Designing a minibinder against a Colletotrichum cyanovirin-N domain

How can a small protein cover a surface where aromatic and aliphatic side chains lie among charged groups and exposed backbone? Burying the oily parts pays only if the polar groups nearby keep their water or find new partners. The target here is a cyanovirin-N domain-containing protein from Colletotrichum, and the binder is a 64-residue minibinder.

Target sequence: MIFRDIKVLGHFVVLCSVLNHASGQQQVSQLVQREPSVQPREFLLSCVDWGTLKDAKYNMAAYCRTTTGNWTWSVLDLNHCLVNNNGTLIAQDEGYFFLTADSCSSDNATTSWANYKCSTKAIERSGGNIDHDIDLNGVVGNDNGTLVCGSHAYKGRVLSQEQVHWSKDGIVVS

Starting binder sequence: QTLKRLRRQQAVRVAKEYYPQMEDAALAGAGPGPDPGADPSSPPFISDDTAFEIKEMYQALLAQ

Predicted complex (target, then binder):
Amino acid sequence: MIFRDIKVLGHFVVLCSVLNHASGQQQVSQLVQREPSVQPREFLLSCVDWGTLKDAKYNMAAYCRTTTGNWTWSVLDLNHCLVNNNGTLIAQDEGYFFLTADSCSSDNATTSWANYKCSTKAIERSGGNIDHDIDLNGVVGNDNGTLVCGSHAYKGRVLSQEQVHWSKDGIVVS
Amino acid sequence: QTLKRLRRQQAVRVAKEYYPQMEDAALAGAGPGPDPGADPSSPPFISDDTAFEIKEMYQALLAQ
Repeated sequence: MIFRDIKVLGHFVVLCSVLNHASGQQQVSQLVQREPSVQPREFLLSCVDWGTLKDAKYNMAAYCRTTTGNWTWSVLDLNHCLVNNNGTLIAQDEGYFFLTADSCSSDNATTSWANYKCSTKAIERSGGNIDHDIDLNGVVGNDNGTLVCGSHAYKGRVLSQEQVHWSKDGIVVS
Repeated sequence: QTLKRLRRQQAVRVAKEYYPQMEDAALAGAGPGPDPGADPSSPPFISDDTAFEIKEMYQALLAQ
């Protein structure tokens, strides 16, 4: 039956060639986007110099761009962002993962992902701690220069430049 | 008995300074807590040592 087979092939071919040609004007030259007021995730798009705090590894800091093109430091307590779900770190509002996660560390060696690893507890009687990584770039965003996370955009705390110091063991906030 | 109850109460009080809305067996449900991240009088962010102390105080009581 030509009608059935032609209809399927015809719609596919016509849609691909006609729509691409008719709507295919030069959109590439219009890719200059306004900075959004809130980035709920993907903080690496607009933040640099991120890391965890020395001796307070449940917290992170970063230097993030504002909507006006300025830059601000902020600190975010990840206990408002993450839960330990039976050994796996996942994004969850007010997860308080510190209760069952130890030995946390960050790795900022790449610019496309933000590795954060902890020794997490699974069900106590079925096993011990395991090391588990999460990419914080899938969890943490930027609200006009301040780190945020979660479905309610929990905001971190803005820091002055004088409050932030680098050490080999993490970021020091005074 | 009395000492165990006091140590458990202390662990809960310390944890509540940092996380007022955290649920536990002693305080079921959400109580009115300060707005997270907006209160300049909030305690500093939790240190690794403080987190460990809270976990040790609470877990020791659960083992008894």

The structures are all computed models, so read every effect on binding as a prediction rather than a measurement.

At the start, Y19 in the binder's first helix hydrogen-bonds to target D77 and N79, while F45, in a loop, rests against target L53, V75 and V173. The second helix runs from target loop residues D55 to K57 across to target F98 and L99. Each round mutates the template, meaning the best binder so far, and is compared with it.

1. Problem: What does D48->Y, in the second helix, do to binding? Solution: It is expected to reduce affinity, and the template stays. Binder D48 fits against target D55, A56 and K57 and hydrogen-bonds to their backbone. Tyrosine removes a like-charge pairing with target D55, but the variant has no reliable binding geometry. A compact polar group probably suits this loop better than a large ring.

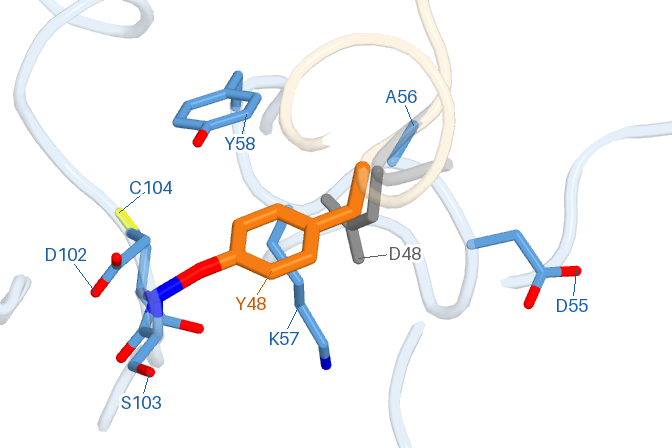
D48->Y near target D55, A56 and K57, with the old side chain gray, the new one orange and target residues blue. Here and below, any dashes link polar atoms that lie close in one sampled model; the text follows the consensus of the predictions, so the two can differ.

2. Problem: How do M22->L, F45->Q and D48->S fare together? Solution: Predicted binding is much weaker, so none is kept. Binder M22 touches target Y96, F45 covers a largely hydrophobic patch, and D48 holds the target loop. The variant cannot be placed with confidence. Polar glutamine may cover that patch poorly, but the mutations cannot be judged separately.

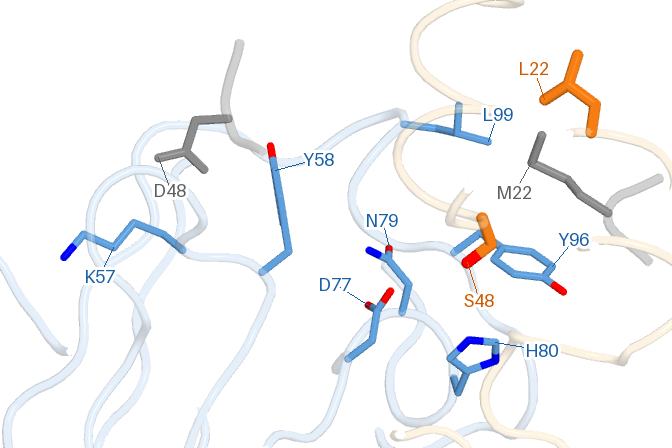
An overlay showing D48->S and M22->L with target K57, Y58 and Y96.

3. Problem: What follows from K16->V in the first helix? Solution: It is expected to enhance affinity greatly, and the variant becomes the template. The lysine has no steady contact, whereas valine sits against target Y96. The binder shifts, bringing its V12 and A15 onto target L99 and its R8 onto target I123. Binder Y19, M22 and I46 give up contacts with target H80, Y96 and F98, respectively. Replacing a long, charged side chain with a small hydrophobic one probably lets this helix settle against the nonpolar surface.

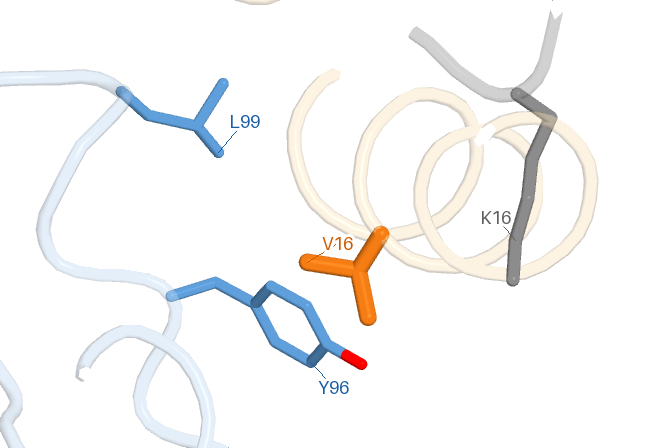
An overlay showing K16->V with target Y96 and L99.

4. Problem: How does the binder's loop respond to P44->I? Solution: The variant is expected to be a weaker binder and is dropped. The backbone of P44 hydrogen-bonds to target R157, while isoleucine only grazes target R157 and L159. Proline restricts backbone rotation, so it may help hold the loop in shape beside binder F45.

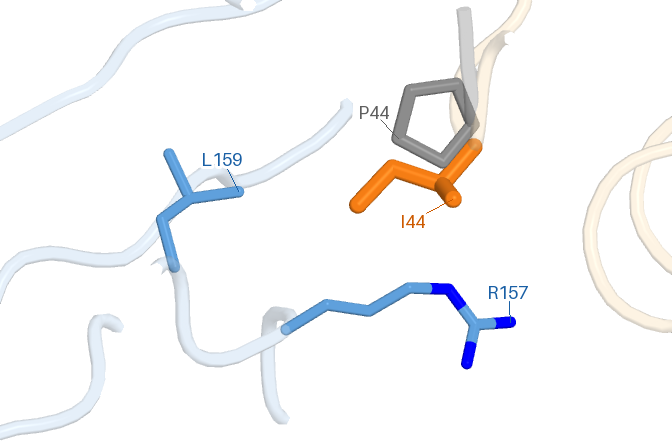
P44->I beside target R157 and L159.

5. Problem: What is the effect of combining L27->Y, F45->Y and D48->W? Solution: The set is predicted to be severely damaging and is discarded. In the template, L27 lies against target R157, F45 against target L53, A56 and V173, and D48 against the target loop. All three side chains grow, and no dependable complex emerges. Tryptophan at 48 is a plausible culprit given round 1, though it is not tested alone.

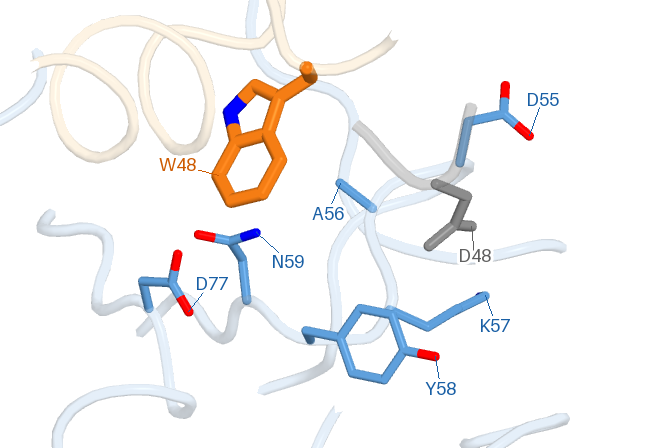
An overlay showing D48->W with target D55, A56 and K57.

6. Problem: What comes of the conservative mutations V16->I, F45->L and Y58->F? Solution: They are expected to reduce affinity sharply, leaving the template unchanged. Binder I16 still meets target Y96, and binder F58 still meets target L99. L45, however, leaves target L53, A56 and V173 for V75 and R157. Binder I46 regains target F98, but binder R8, Y19 and E23 lose contacts with target I123, D77 and H80, respectively. Losing the ring at 45 may unsettle the fit, although the other mutations could contribute.

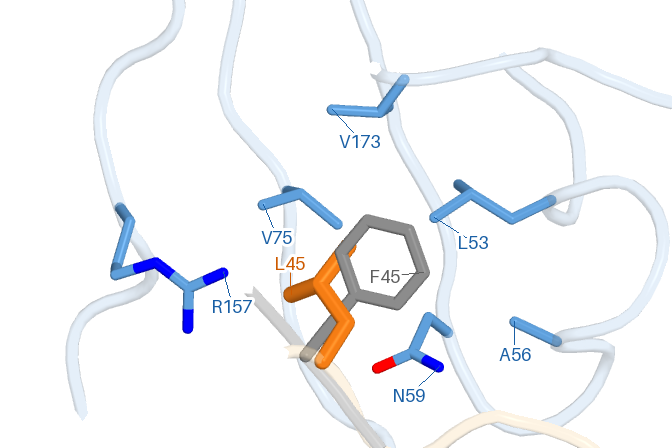
F45->L among target L53, A56, V75, R157 and V173.

7. Problem: How does a binder with Y19->L, D48->E and A51->V compare? Solution: Its predicted binding is far weaker, and it is set aside with its placement uncertain. Leucine cannot make the hydrogen bonds of Y19 to target D77 and N79. Glutamate moves the charge at 48 outward, and valine adds bulk where A51 meets target Y58 and F98. Any of these could be responsible.

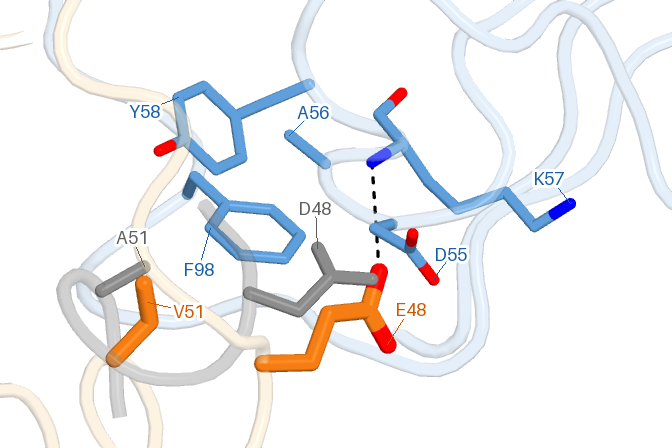
D48->E and A51->V near target D55, K57, Y58 and F98.

8. Problem: What happens with Y19->M, P20->Y and D48->M? Solution: This is expected to be a much weaker binder, so the template stands. P20 only brushes target Y96, but Y19 and D48 both make hydrogen bonds that a methionine side chain is poorly equipped to replace. That loss may matter, though the model gives no trustworthy arrangement in which to check it.

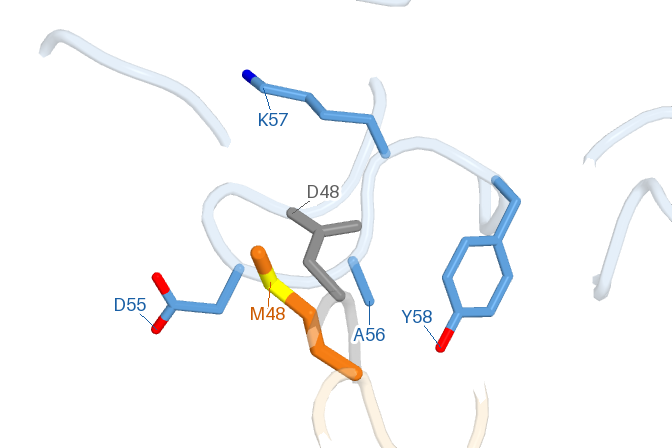
D48->M beside target D55, A56, K57 and Y58.

9. Problem: Where do E17->A, P20->R and S47->T lead? Solution: They are predicted to be advantageous, and all three enter the template. Where proline hardly reaches target Y96, arginine lies against it, hydrogen-bonds to it and forms a salt bridge with target E94. Position 17 stays out of contact, and 47 still just skims target D55 and A56. Binder D48 moves clear of the like charge on target D55, while Y19 loses its packing against target N79 and P44 its bond to target R157. R20 is the likeliest source of the gain, but it is not isolated.

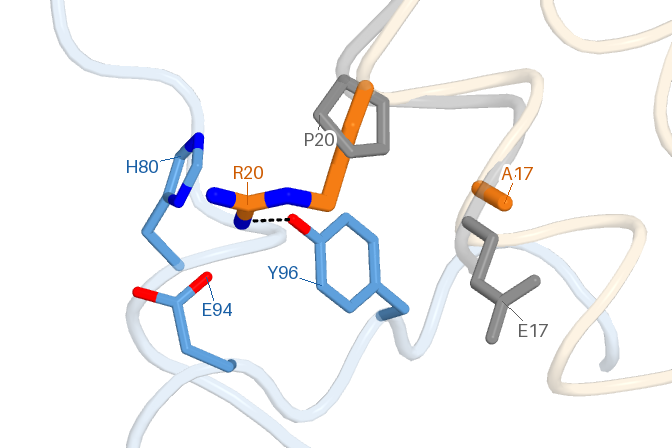
P20->R and E17->A with target H80, E94 and Y96.

10. Problem: What results from V16->A, D48->N and K55->N? Solution: Predicted binding is weaker, and the mutations are not kept. A16 still touches target Y96, and N48 still hydrogen-bonds to the target loop's backbone. Binder N55 bonds to the backbone of target F98 and L99, but lacks lysine's packing against them, its hydrogen bond to target Y58 and its salt bridge with target D102. Binder R20 also loses its bridge to target E94, and I46 its bond to target N59. Lysine's reach and charge may be missed, though the blame cannot be apportioned.

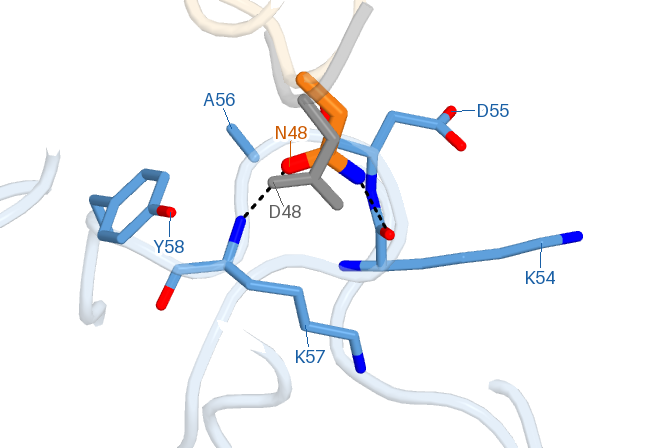
D48->N beside target K54, D55, A56 and K57.

11. Problem: Does P34->L, in the binder's loop, alter binding? Solution: It is predicted to be tolerated, with no clear gain, so the template stays. Neither residue makes steady contact with the target, which probably leaves the added hydrophobic surface with nothing to cover.

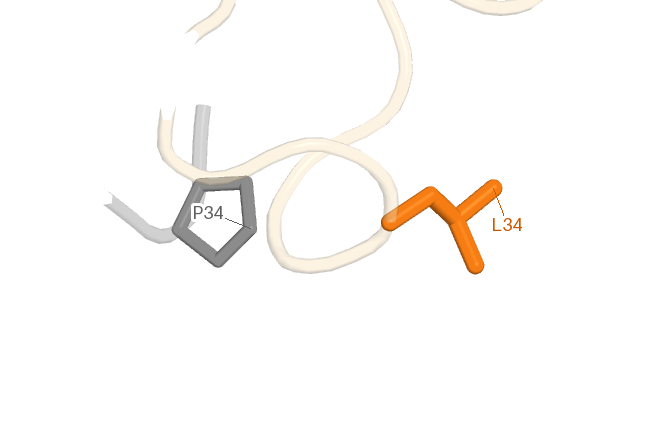
An overlay showing P34->L, with no target residue close enough to draw.

12. Problem: What do Q9->L and Q21->K in the first helix, with S41->V in the loop, bring about? Solution: Predicted binding is essentially unchanged, and none is adopted. These positions lack steady target contacts both before and after, which may explain why their chemistry matters little.

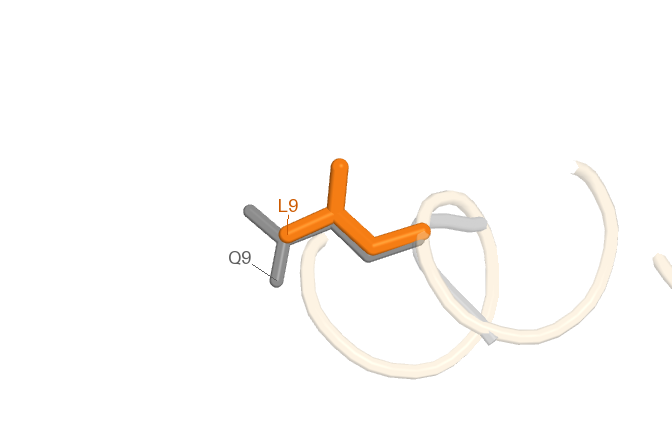
Q9->L, with no target residue close enough to draw.

13. Problem: How does the template respond to V16->I, I46->R and A51->R? Solution: The combination is predicted to be highly damaging and is dropped. V16 touches target Y96, the backbone of I46 bonds to target N59, and A51 nestles against target Y58 and F98. The variant has no well-defined placement. Arginine may be too large and charged for the space at 51, but its share of the loss is unknown.

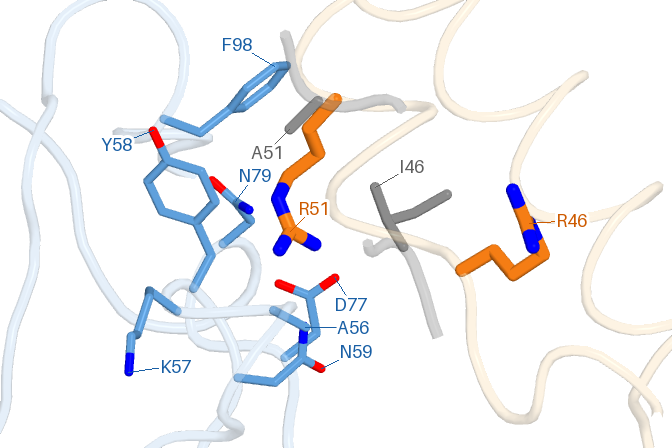
An overlay showing A51->R and I46->R with target Y58, N59 and F98.

14. Problem: What is the outcome of F45->Y, I46->V and I54->V? Solution: Affinity is expected to stay about level, and the template is retained. Y45 keeps contact with target L53, A56 and V173 and adds a hydrogen bond to target D55, though it leaves target N59. V46 lacks the backbone bond to N59, while binder V54 still reaches target F98. Small gains and losses may cancel.

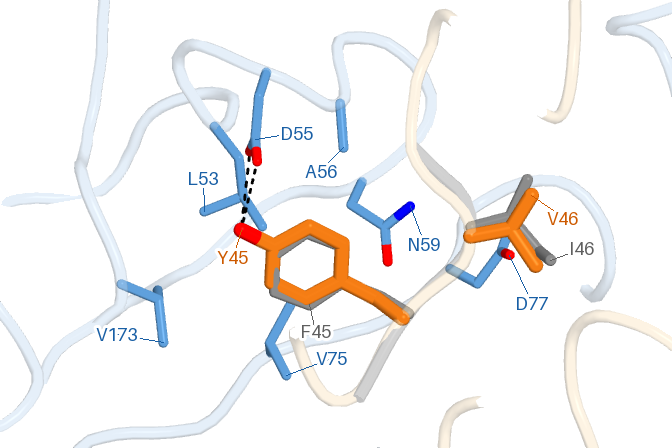
F45->Y and I46->V near target L53, D55, A56, N59 and V173.

15. Problem: What if F45->Y comes with L3->P and L27->I? Solution: The variant is expected to bind about as well as the template and does not replace it. Position 3 stays clear of the target, and I27 touches target R157 as leucine does. Y45 preserves the phenylalanine's contacts and again bonds to target D55, without evident benefit. Its tolerance here suggests that the other mutations drive the loss in round 5.

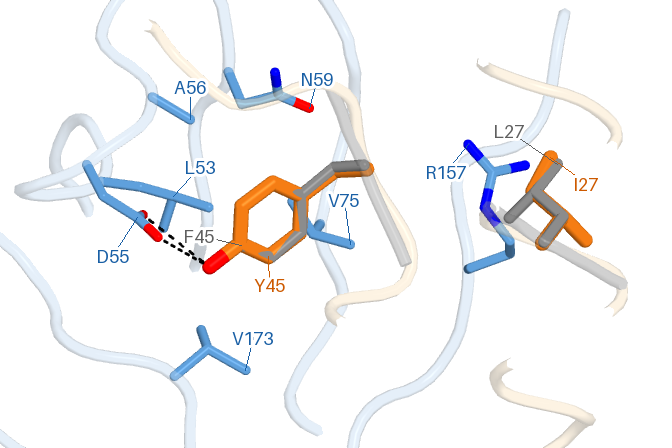
F45->Y and L27->I near target L53, D55, R157 and V173.

16. Problem: What do F45->W, A51->F and K55->V do together? Solution: They are expected to reduce affinity greatly and are discarded. Larger rings replace F45 in its patch and A51 beside target Y58 and F98. Valine cannot reproduce binder K55's side-chain hydrogen bonds or its bridge to target D102. Crowding and lost polar contacts are both plausible causes, but the modelled complex is too uncertain to distinguish them.

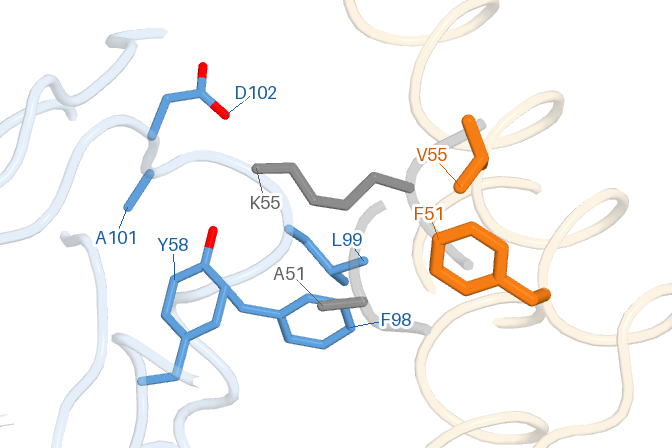
An overlay showing K55->V and A51->F with target Y58, F98, L99 and D102.

17. Problem: What does I46->V do alone? Solution: It is predicted to be tolerated, and the template is unchanged. Valine only lightly touches target A56 and N59, and the backbone hydrogen bond to N59 disappears. That bond therefore seems to contribute little.

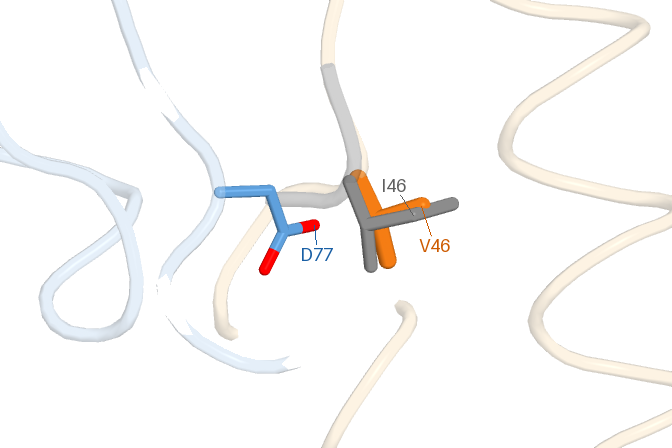
I46->V with target D77.

The best design is the template from round 9, carrying K16->V, E17->A, P20->R and S47->T. It has a confidently modelled interface and is expected to be a much stronger binder than the start.

Final binder sequence: QTLKRLRRQQAVRVAVAYYRQMEDAALAGAGPGPDPGADPSSPPFITDDTAFEIKEMYQALLAQ

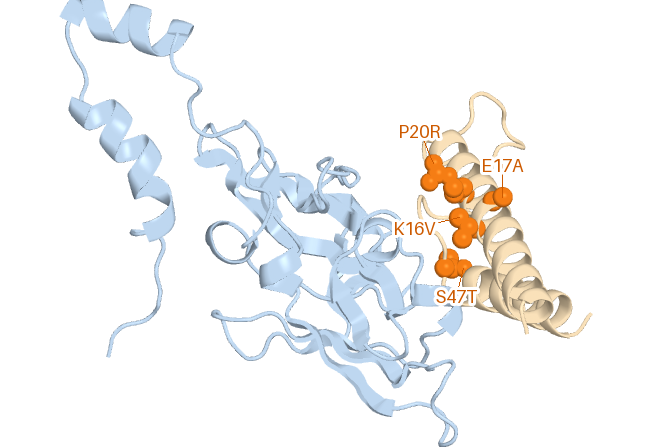
The whole final complex, with the target pale blue, the binder pale orange and the side chains that differ from the start as orange spheres.

The predictions favor a binder that covers target Y96, F98 and L99 with closely fitting nonpolar groups and pairs with the polar groups around them. In the first helix, the clearest preference is valine over lysine at 16, with V12 and A15 against target L99. Y19 supplies a ring and hydrogen bonds to target D77 and N79, and arginine at 20 reaches target E94 and Y96.

In the binder's loop, the models favor proline at 44 and phenylalanine or tyrosine at 45, while 46 accepts isoleucine or valine. In the second helix, they favor aspartate at 48 against the target's loop backbone, a small residue at 51, and lysine at 55 to reach target D102. The preferences at 19, 20, 51 and 55 rest on combined mutations and are less certain.

The predictions argue against bulk at 48 or 51, loss of the ring at 19 or 45, and removal of the long, charged side chain at 55. The mutations tried at positions 3, 9, 21, 34 and 41, which make no steady target contact, bring no predicted gain.